The starting design is a 90-residue minibinder against the CinA C-terminal domain-containing protein from Propionibacteriales.

Target sequence: MSDLAARVIATLAERSVSLASAESLTGGLIGATLTAVPGASRVYIGGMIAYATQMKSVLLGVDPDLIRRHTVISAEVALDMAVGLQERTDADWVIAVTGVAGPDGQDGHAPGEVWICVLGPRVPSTPQVQQVQRFDFAGDREEIRRQTVDAALGIVLRAASPV

Starting design: MTKEEFEEVAIFFFDRLMELAERSKNRFVREFFLRRSLKKLVRHLKQKGASERKIKKVEKLFKKEFYKAERLKDYESAKRAFRKAVKKIR

In silico complex, binder last:
């Protein structure tokens, strides 16, 4: 678990690129996991917790029409969260997560449905990777939140290691 | 590093700085973005082998056009002005 965060920090530090996170269901756990790594400040520059539906628009500029059409539990909103975060933070890489931690469903979606977007790097002469993935995690609220963190960090690590 | 590559890197970071500055209401925040953008610009140019002389020239232009944009409150015109001026760096 913490080994994955350390690997993300090390990999991105080697490439001199930064990372930011937009969280919903994870409540800050992505940022907490990354900042627990000594030296994280070389890479992780911050994040936003857009927990309530409307706060995704207020904090990250997510288009309210996307929320209305697709709900916040969607590929479209996860991508718009990532784009908004990258526009606001000057981060090279961004993670955005939105989903249902439970125990109850939300907006017609069952606990464990999570959308993760990884976008980056925003650097000269390199096309950005844009990955939006759906997960259906098992377990209770804490387990779903933790699996979301691990999946998000895994996507960043793989995307930042293109060989 | 080709002349075209140098210009593209510089324009990339300047355009991004103008976008960030336009969104930011706080002068202190805009200054923070200037410092970060310059650091990234210099790092990328060094990695690509740009000369110290060209790097110093573009840093000076970057700051000049940023503060002009701040004074005029016109970040879109600044993008065009920077694009023209950076082509003159030899």
């Amino acid at each position: 678990m913490s080994d994955l965060a350390a690997r993300v920090i090390a990999t991105l530090a080697e490439r001199s690129v930064s990372l930011a996170s937009a969280e919903s269901l994870t409540g800050g756990l992505i940022g907490a996991t990354l900042t627990a790594v000594p030296g994280a400040s070389r890479v992780y520059i911050g994040g936003m917790i857009a927990y309530a539906t409307q706060m995704k628009s207020v904090l990250l500029g997510v288009d309210p029409d996307l929320i209305r059409r697709h709900t916040v539990i969607s590929a479209e909103v996860a991508l718009d969260m990532a784009v908004g975060l990258q526009e606001r933070t000057d981060a090279d890489w961004v993670i955005a997560v939105t989903g249902v931690a439970g125990p109850d469903g939300q907006d017609g979606h069952a606990p464990g449905e999570v959308w993760i977007c990884v976008l980056g790097p925003r650097v000269p002469s390199t096309p950005q990777v844009q990955q939006v993935q759906r997960f259906d995690f098992a377990g209770d609220r804490e387990e779903i939140r933790r699996q979301t963190v691990d999946a998000a960090l895994g996507i960043v690590l793989r995307a930042a290691s293109p060989v | 590093m080709t002349k075209e590559e140098f210009e593209e890197v510089a324009i990339f970071f300047f355009d991004r700085l103008m976008e960030l500055a336009e969104r930011s209401k706080n002068r202190f925040v805009r200054e923070f973005f200037l410092r970060r953008s310059l650091k990234k610009l210099v790092r990328h140019l060094k990695q690509k082998g740009a000369s110290e002389r060209k790097i110093k020239k573009v840093e000076k232009l970057f700051k000049k056009e940023f503060y002009k944009a701040e004074r005029l409150k016109d970040y879109e015109s600044a993008k065009r002005a920077f694009r023209k001026a950076v082509k003159k760096i030899r």

The binder presents two helices to the target. On helix 1, V9, F12 and F13 rest against the target's R122–P124 loop, joined by H44 from helix 2. Nearby, the binder's R16, R23, R36 and K40 form salt bridges across an acidic patch made of the target's E87, D90 and D92. All structures and shifts in binding described here are computed from modelled interfaces, not measured.

## Candidate 1: positions 8 and 9

With E8->S + V9->Q, predicted affinity decreases sharply. Binder V9 packs against target P124, while E8 has no steady partner, and the variant cannot be placed reliably. A polar glutamine may suit the proline ring poorly, but the two changes cannot be separated.

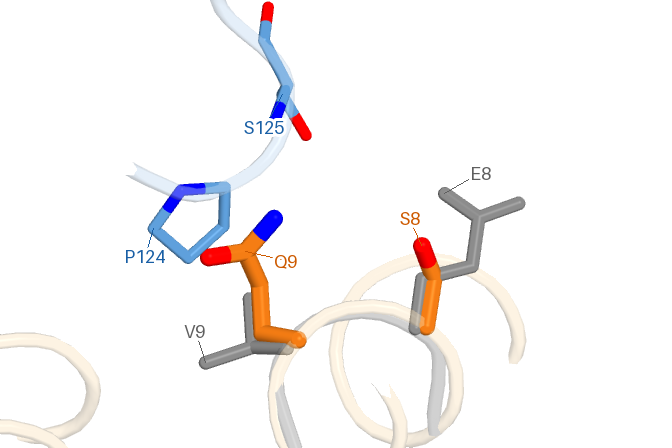
V9->Q and E8->S overlaid on the earlier pose near P124 and S125, with old side chains gray, new ones orange and target residues blue. Throughout, dashed lines are the polar contacts of just the one model drawn; only those that persist from model to model count as bonds in the text.

## Candidate 2: positions 12 and 19

F12->H + E19->P brings a large decrease in predicted affinity. The binder gives up F12's packing along target R122, V123 and P124 and E19's salt bridge to R122, and no convincing pose remains. Histidine is more polar than phenylalanine, and proline may disrupt helix 1.

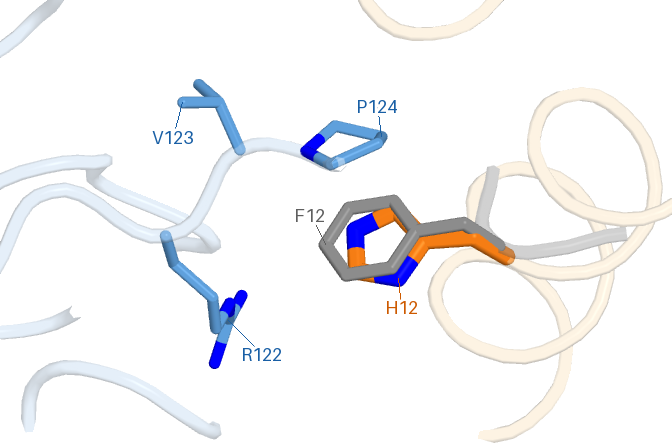
F12->H beside target R122, V123 and P124.

## Candidate 3: position 16

Predicted affinity decreases with R16->H. The arginine pairs with target D90 and hydrogen-bonds to the Q86 backbone, despite lying near the like-charged R122. Shorter and mostly neutral, histidine probably cannot replace these links, and the binding mode becomes uncertain.

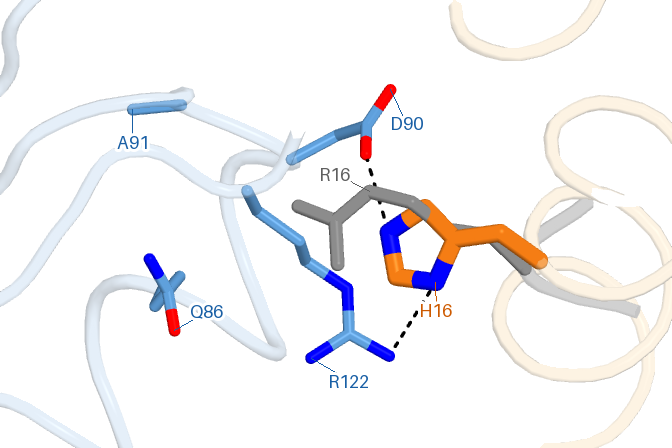
R16->H near target Q86, D90 and R122.

## Candidate 4: positions 36 and 40

R36->Y + K40->R decreases predicted affinity greatly, leaving no dependable pose. Both original residues pair with target D90, and K40 also reaches D92 and the D90 backbone. Tyrosine's bulk or arginine's different geometry could be responsible.

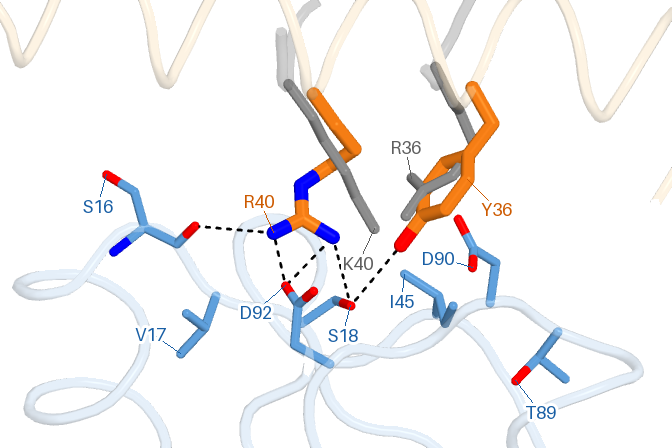
K40->R and R36->Y near target S18, D90 and D92.

## Candidate 5: position 44

With H44->Y, predicted affinity increases. Tyrosine keeps histidine's packing on target V123 and P124 and adds a hydrogen bond to the P124 backbone, while binder R16 gains a salt bridge to target E87. The larger ring seems to suit this nonpolar stretch of loop, and the candidate becomes the running best.

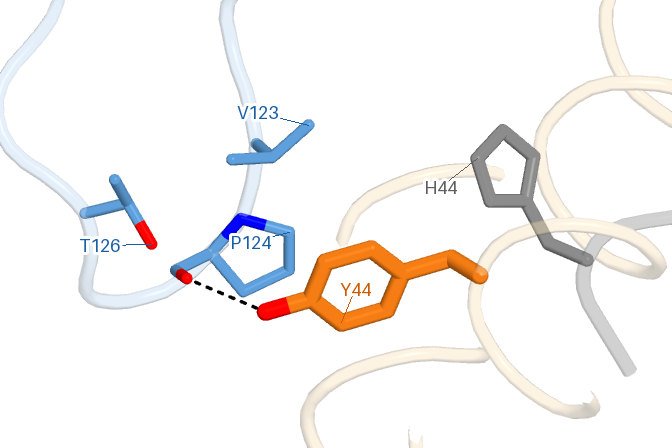
H44->Y beside target V123, P124 and T126.

## Candidate 6: positions 33 and 43

F33->T + R43->N produces a steep decrease in predicted affinity. In the running best, F33 lies against target D90, and R43 grazes the R15–V17 stretch and D92. The variant has no trustworthy pose, perhaps from losing aromatic surface, positive charge or both.

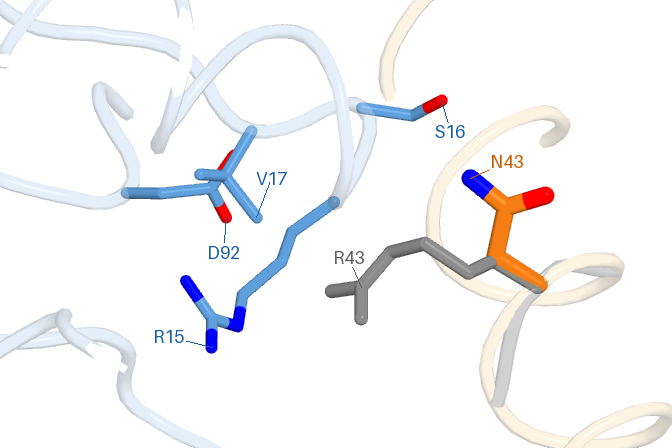
R43->N overlaid on the earlier pose near target R15, S16, V17 and D92.

## Candidate 7: position 31

For E31->F, the decrease in predicted affinity is large. Neither side chain has a steady target contact, though binder R16 loses its salt bridge to target E87. The contacts do little to explain so great an effect.

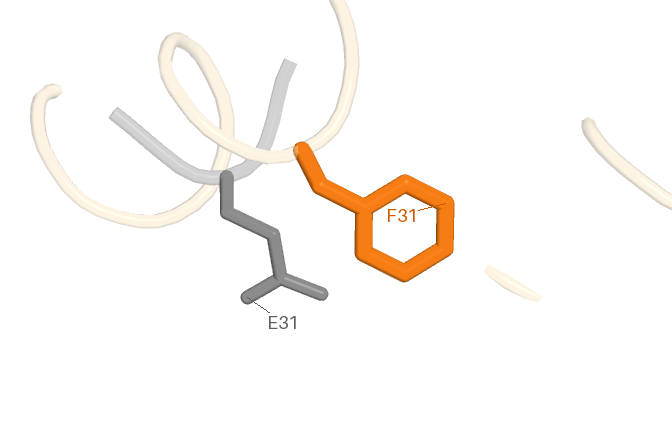
E31->F, with no target residue close enough to draw.

## Candidate 8: positions 12 and 36

Predicted affinity decreases steeply with F12->L + R36->Q, and the pose becomes unreliable. Leucine is hydrophobic but lacks the flat ring that F12 lays along target R122–P124. Glutamine replaces an arginine that, in the running best, hydrogen-bonds to target S18. This pair alone cannot show which matters.

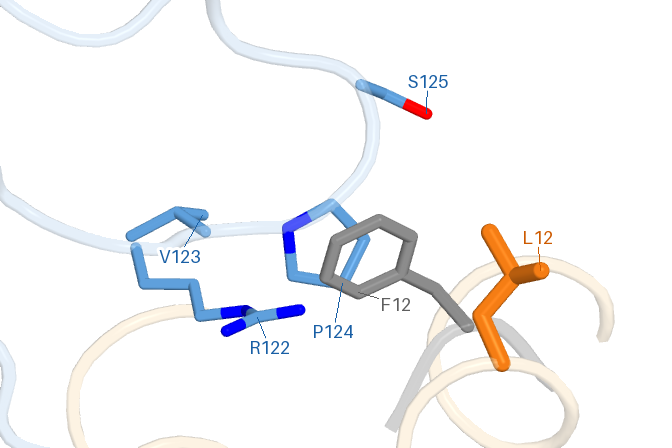
F12->L beside target R122, V123 and P124.

## Candidate 9: position 37

S37->R decreases predicted affinity. Serine only brushes target D90, whereas arginine packs against it and forms a salt bridge. With binder R16 and K40 already engaging that aspartate, another large cation may crowd the site.

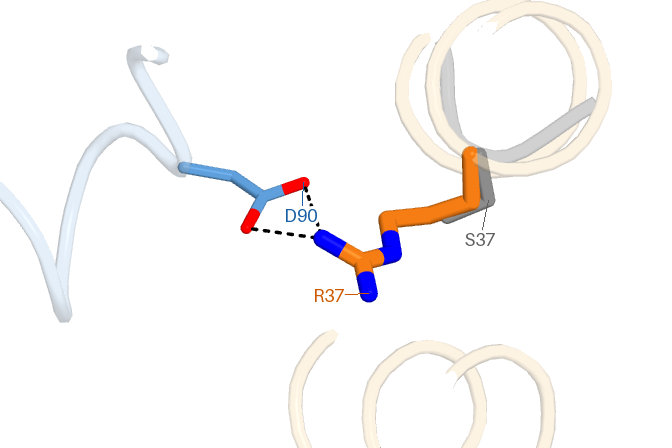
S37->R beside target D90.

## Candidate 10: positions 12 and 16

Under F12->V + R16->T, predicted affinity decreases heavily and no credible pose emerges. Valine offers the R122–P124 loop much less surface, and threonine cannot reproduce R16's salt bridges to target E87 and D90. Both residues are also β-branched, which may weaken helix 1.

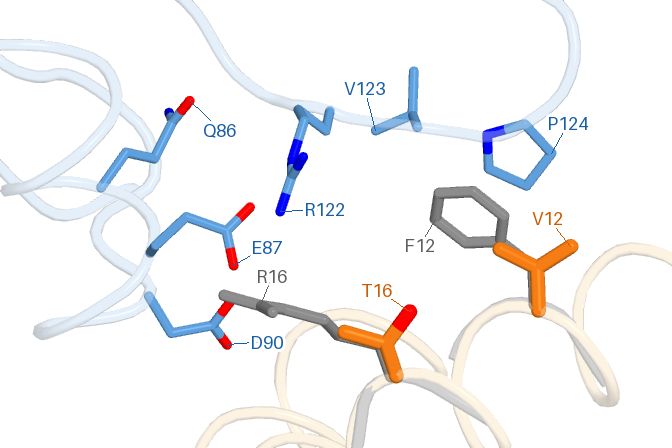
R16->T and F12->V overlaid on the earlier pose near target E87, D90 and R122–P124.

## Candidate 11: positions 20 and 23

L20->P + R23->A gives a large decrease in predicted affinity. Proline still touches target D90, but alanine loses R23's salt bridge to E87. Binder R16 also leaves E87, engaging the D90 backbone and D92 instead. The abandoned glutamate or a proline-distorted helix could account for the result.

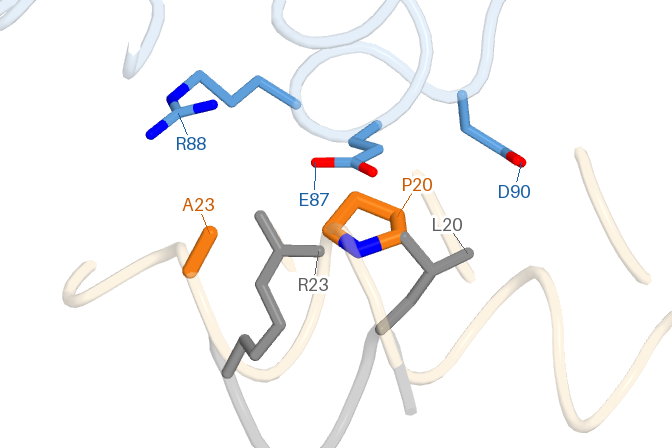
L20->P and R23->A near target E87, R88 and D90.

## Candidate 12: positions 33 and 43

With F33->L + R43->L, predicted affinity decreases greatly, and the binder's placement is uncertain. Leucine replaces both the ring on target D90 and the positive charge near D92. As in candidate 6, one or both seem to supply something that smaller, neutral residues lack.

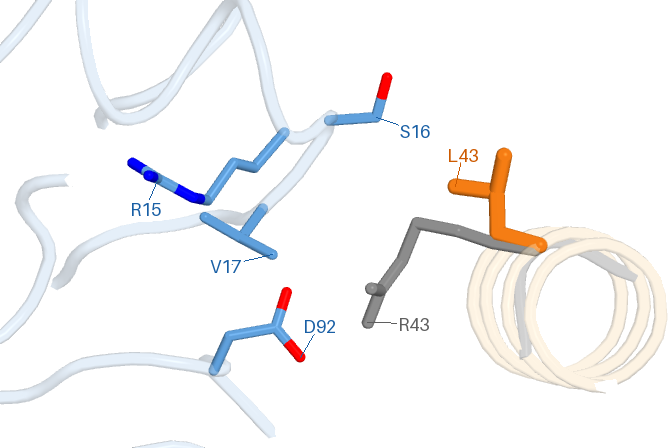
R43->L overlaid on the earlier pose near target R15, S16, V17 and D92.

## Candidate 13: positions 36 and 58

R36->Q + V58->A increases predicted affinity, and both changes enter the running best. Glutamine only skims target S18, where arginine made a hydrogen bond, and position 58 on helix 3 has no steady target contact. The contacts leave the gain unexplained. Since R36->Q is tolerated here, F12->L becomes the likelier cause of candidate 8's decrease.

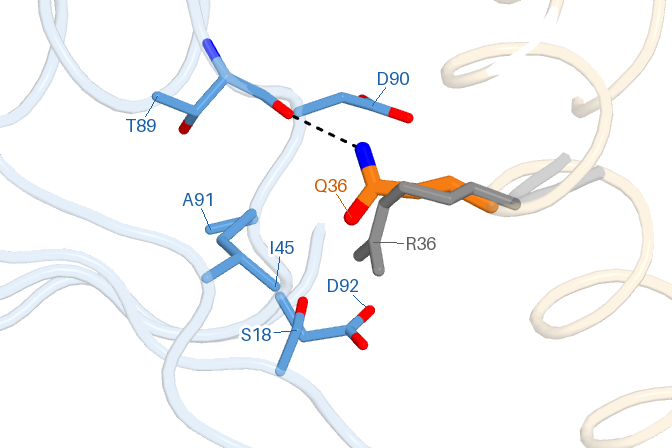
R36->Q near target S18, I45 and D90.

## Candidate 14: positions 9 and 34

Predicted affinity increases with V9->A + L34->F, and the pair is carried forward. Alanine makes only glancing contact with target P124, so valine's packing appears dispensable. Position 34 has no steady target partner before or after. An effect on the binder's own packing is possible, but neither change can be credited alone.

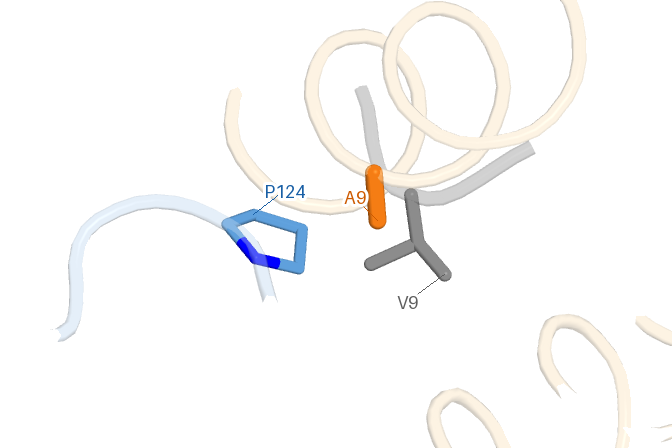
V9->A beside target P124.

## Candidate 15: positions 16 and 20

R16->E + L20->Y leads to a sharp decrease in predicted affinity. Glutamate pairs with target R122 but sets a negative charge beside D90. Tyrosine packs on E87 and D90 and hydrogen-bonds to R122 and the E87 backbone, while binder R23 loses its salt bridge to E87. The new contacts apparently cannot offset poorer charge matching with the acidic patch.

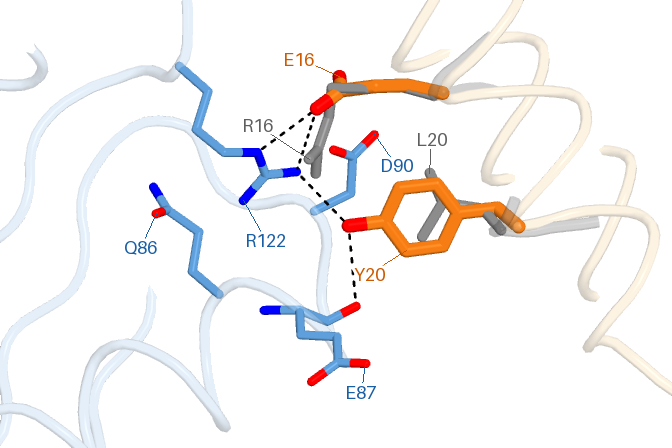
R16->E and L20->Y among target Q86, E87, D90 and R122.

## Candidate 16: position 44

With Y44->M, predicted affinity decreases. Methionine keeps contact with target P124 but loses V123, although binder E8 now packs against P124. A flexible chain seems to cover this loop less well than the tyrosine ring.

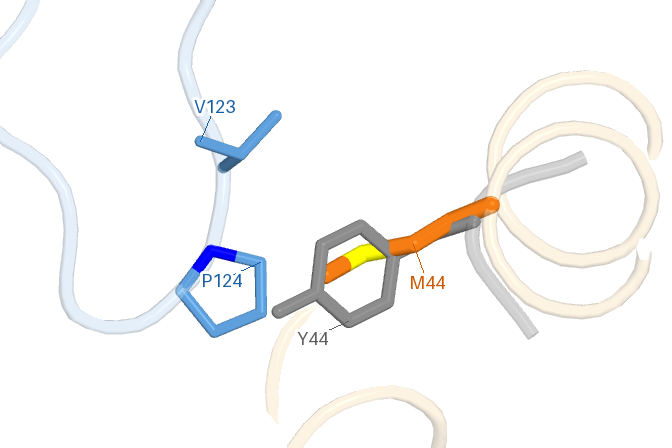
Y44->M beside target V123 and P124.

## What the target favors

The best design overall is candidate 14, carrying V9->A + L34->F + R36->Q + H44->Y + V58->A. Its modelled interface is confident, and its predicted affinity is far above that of the start.

Final design: MTKEEFEEAAIFFFDRLMELAERSKNRFVREFFFRQSLKKLVRYLKQKGASERKIKKAEKLFKKEFYKAERLKDYESAKRAFRKAVKKIR

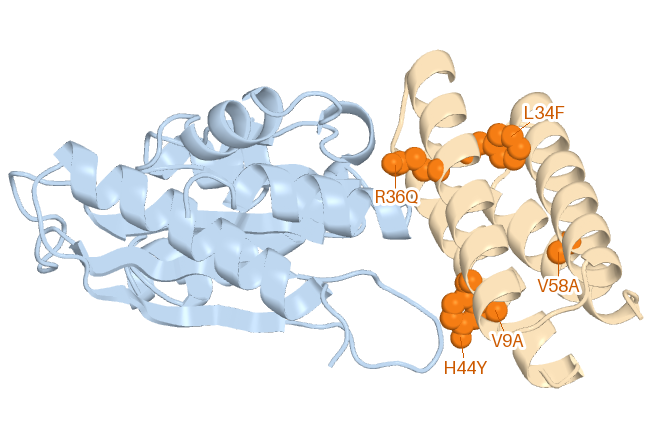
The final complex, with the target pale blue, the binder pale orange and side chains that differ from the start as orange spheres.

At the target's R122–P124 loop, the predictions favor aromatic side chains from binder F12, F13 and Y44. Tyrosine outperforms histidine and methionine at 44, apparently through packing, since its hydrogen bond is absent from the final model. The case for F12 rests on paired changes, and F13 is never varied.

At the acidic patch, they favor long, positive side chains: binder R16 to target D90, R23 to E87, K40 to D90 and D92, and R43 to D92, with L20 and F33 packing on D90. Of these, only R16 is tested alone. Alanine at 9 and glutamine at 36 are accommodated.

The predictions argue against shortening R16 or reversing its charge, replacing the ring at 12, adding arginine at 37 or placing phenylalanine at 31. Prolines in helix 1 are also suspect, and an added salt bridge or hydrogen bond does not by itself ensure higher predicted affinity.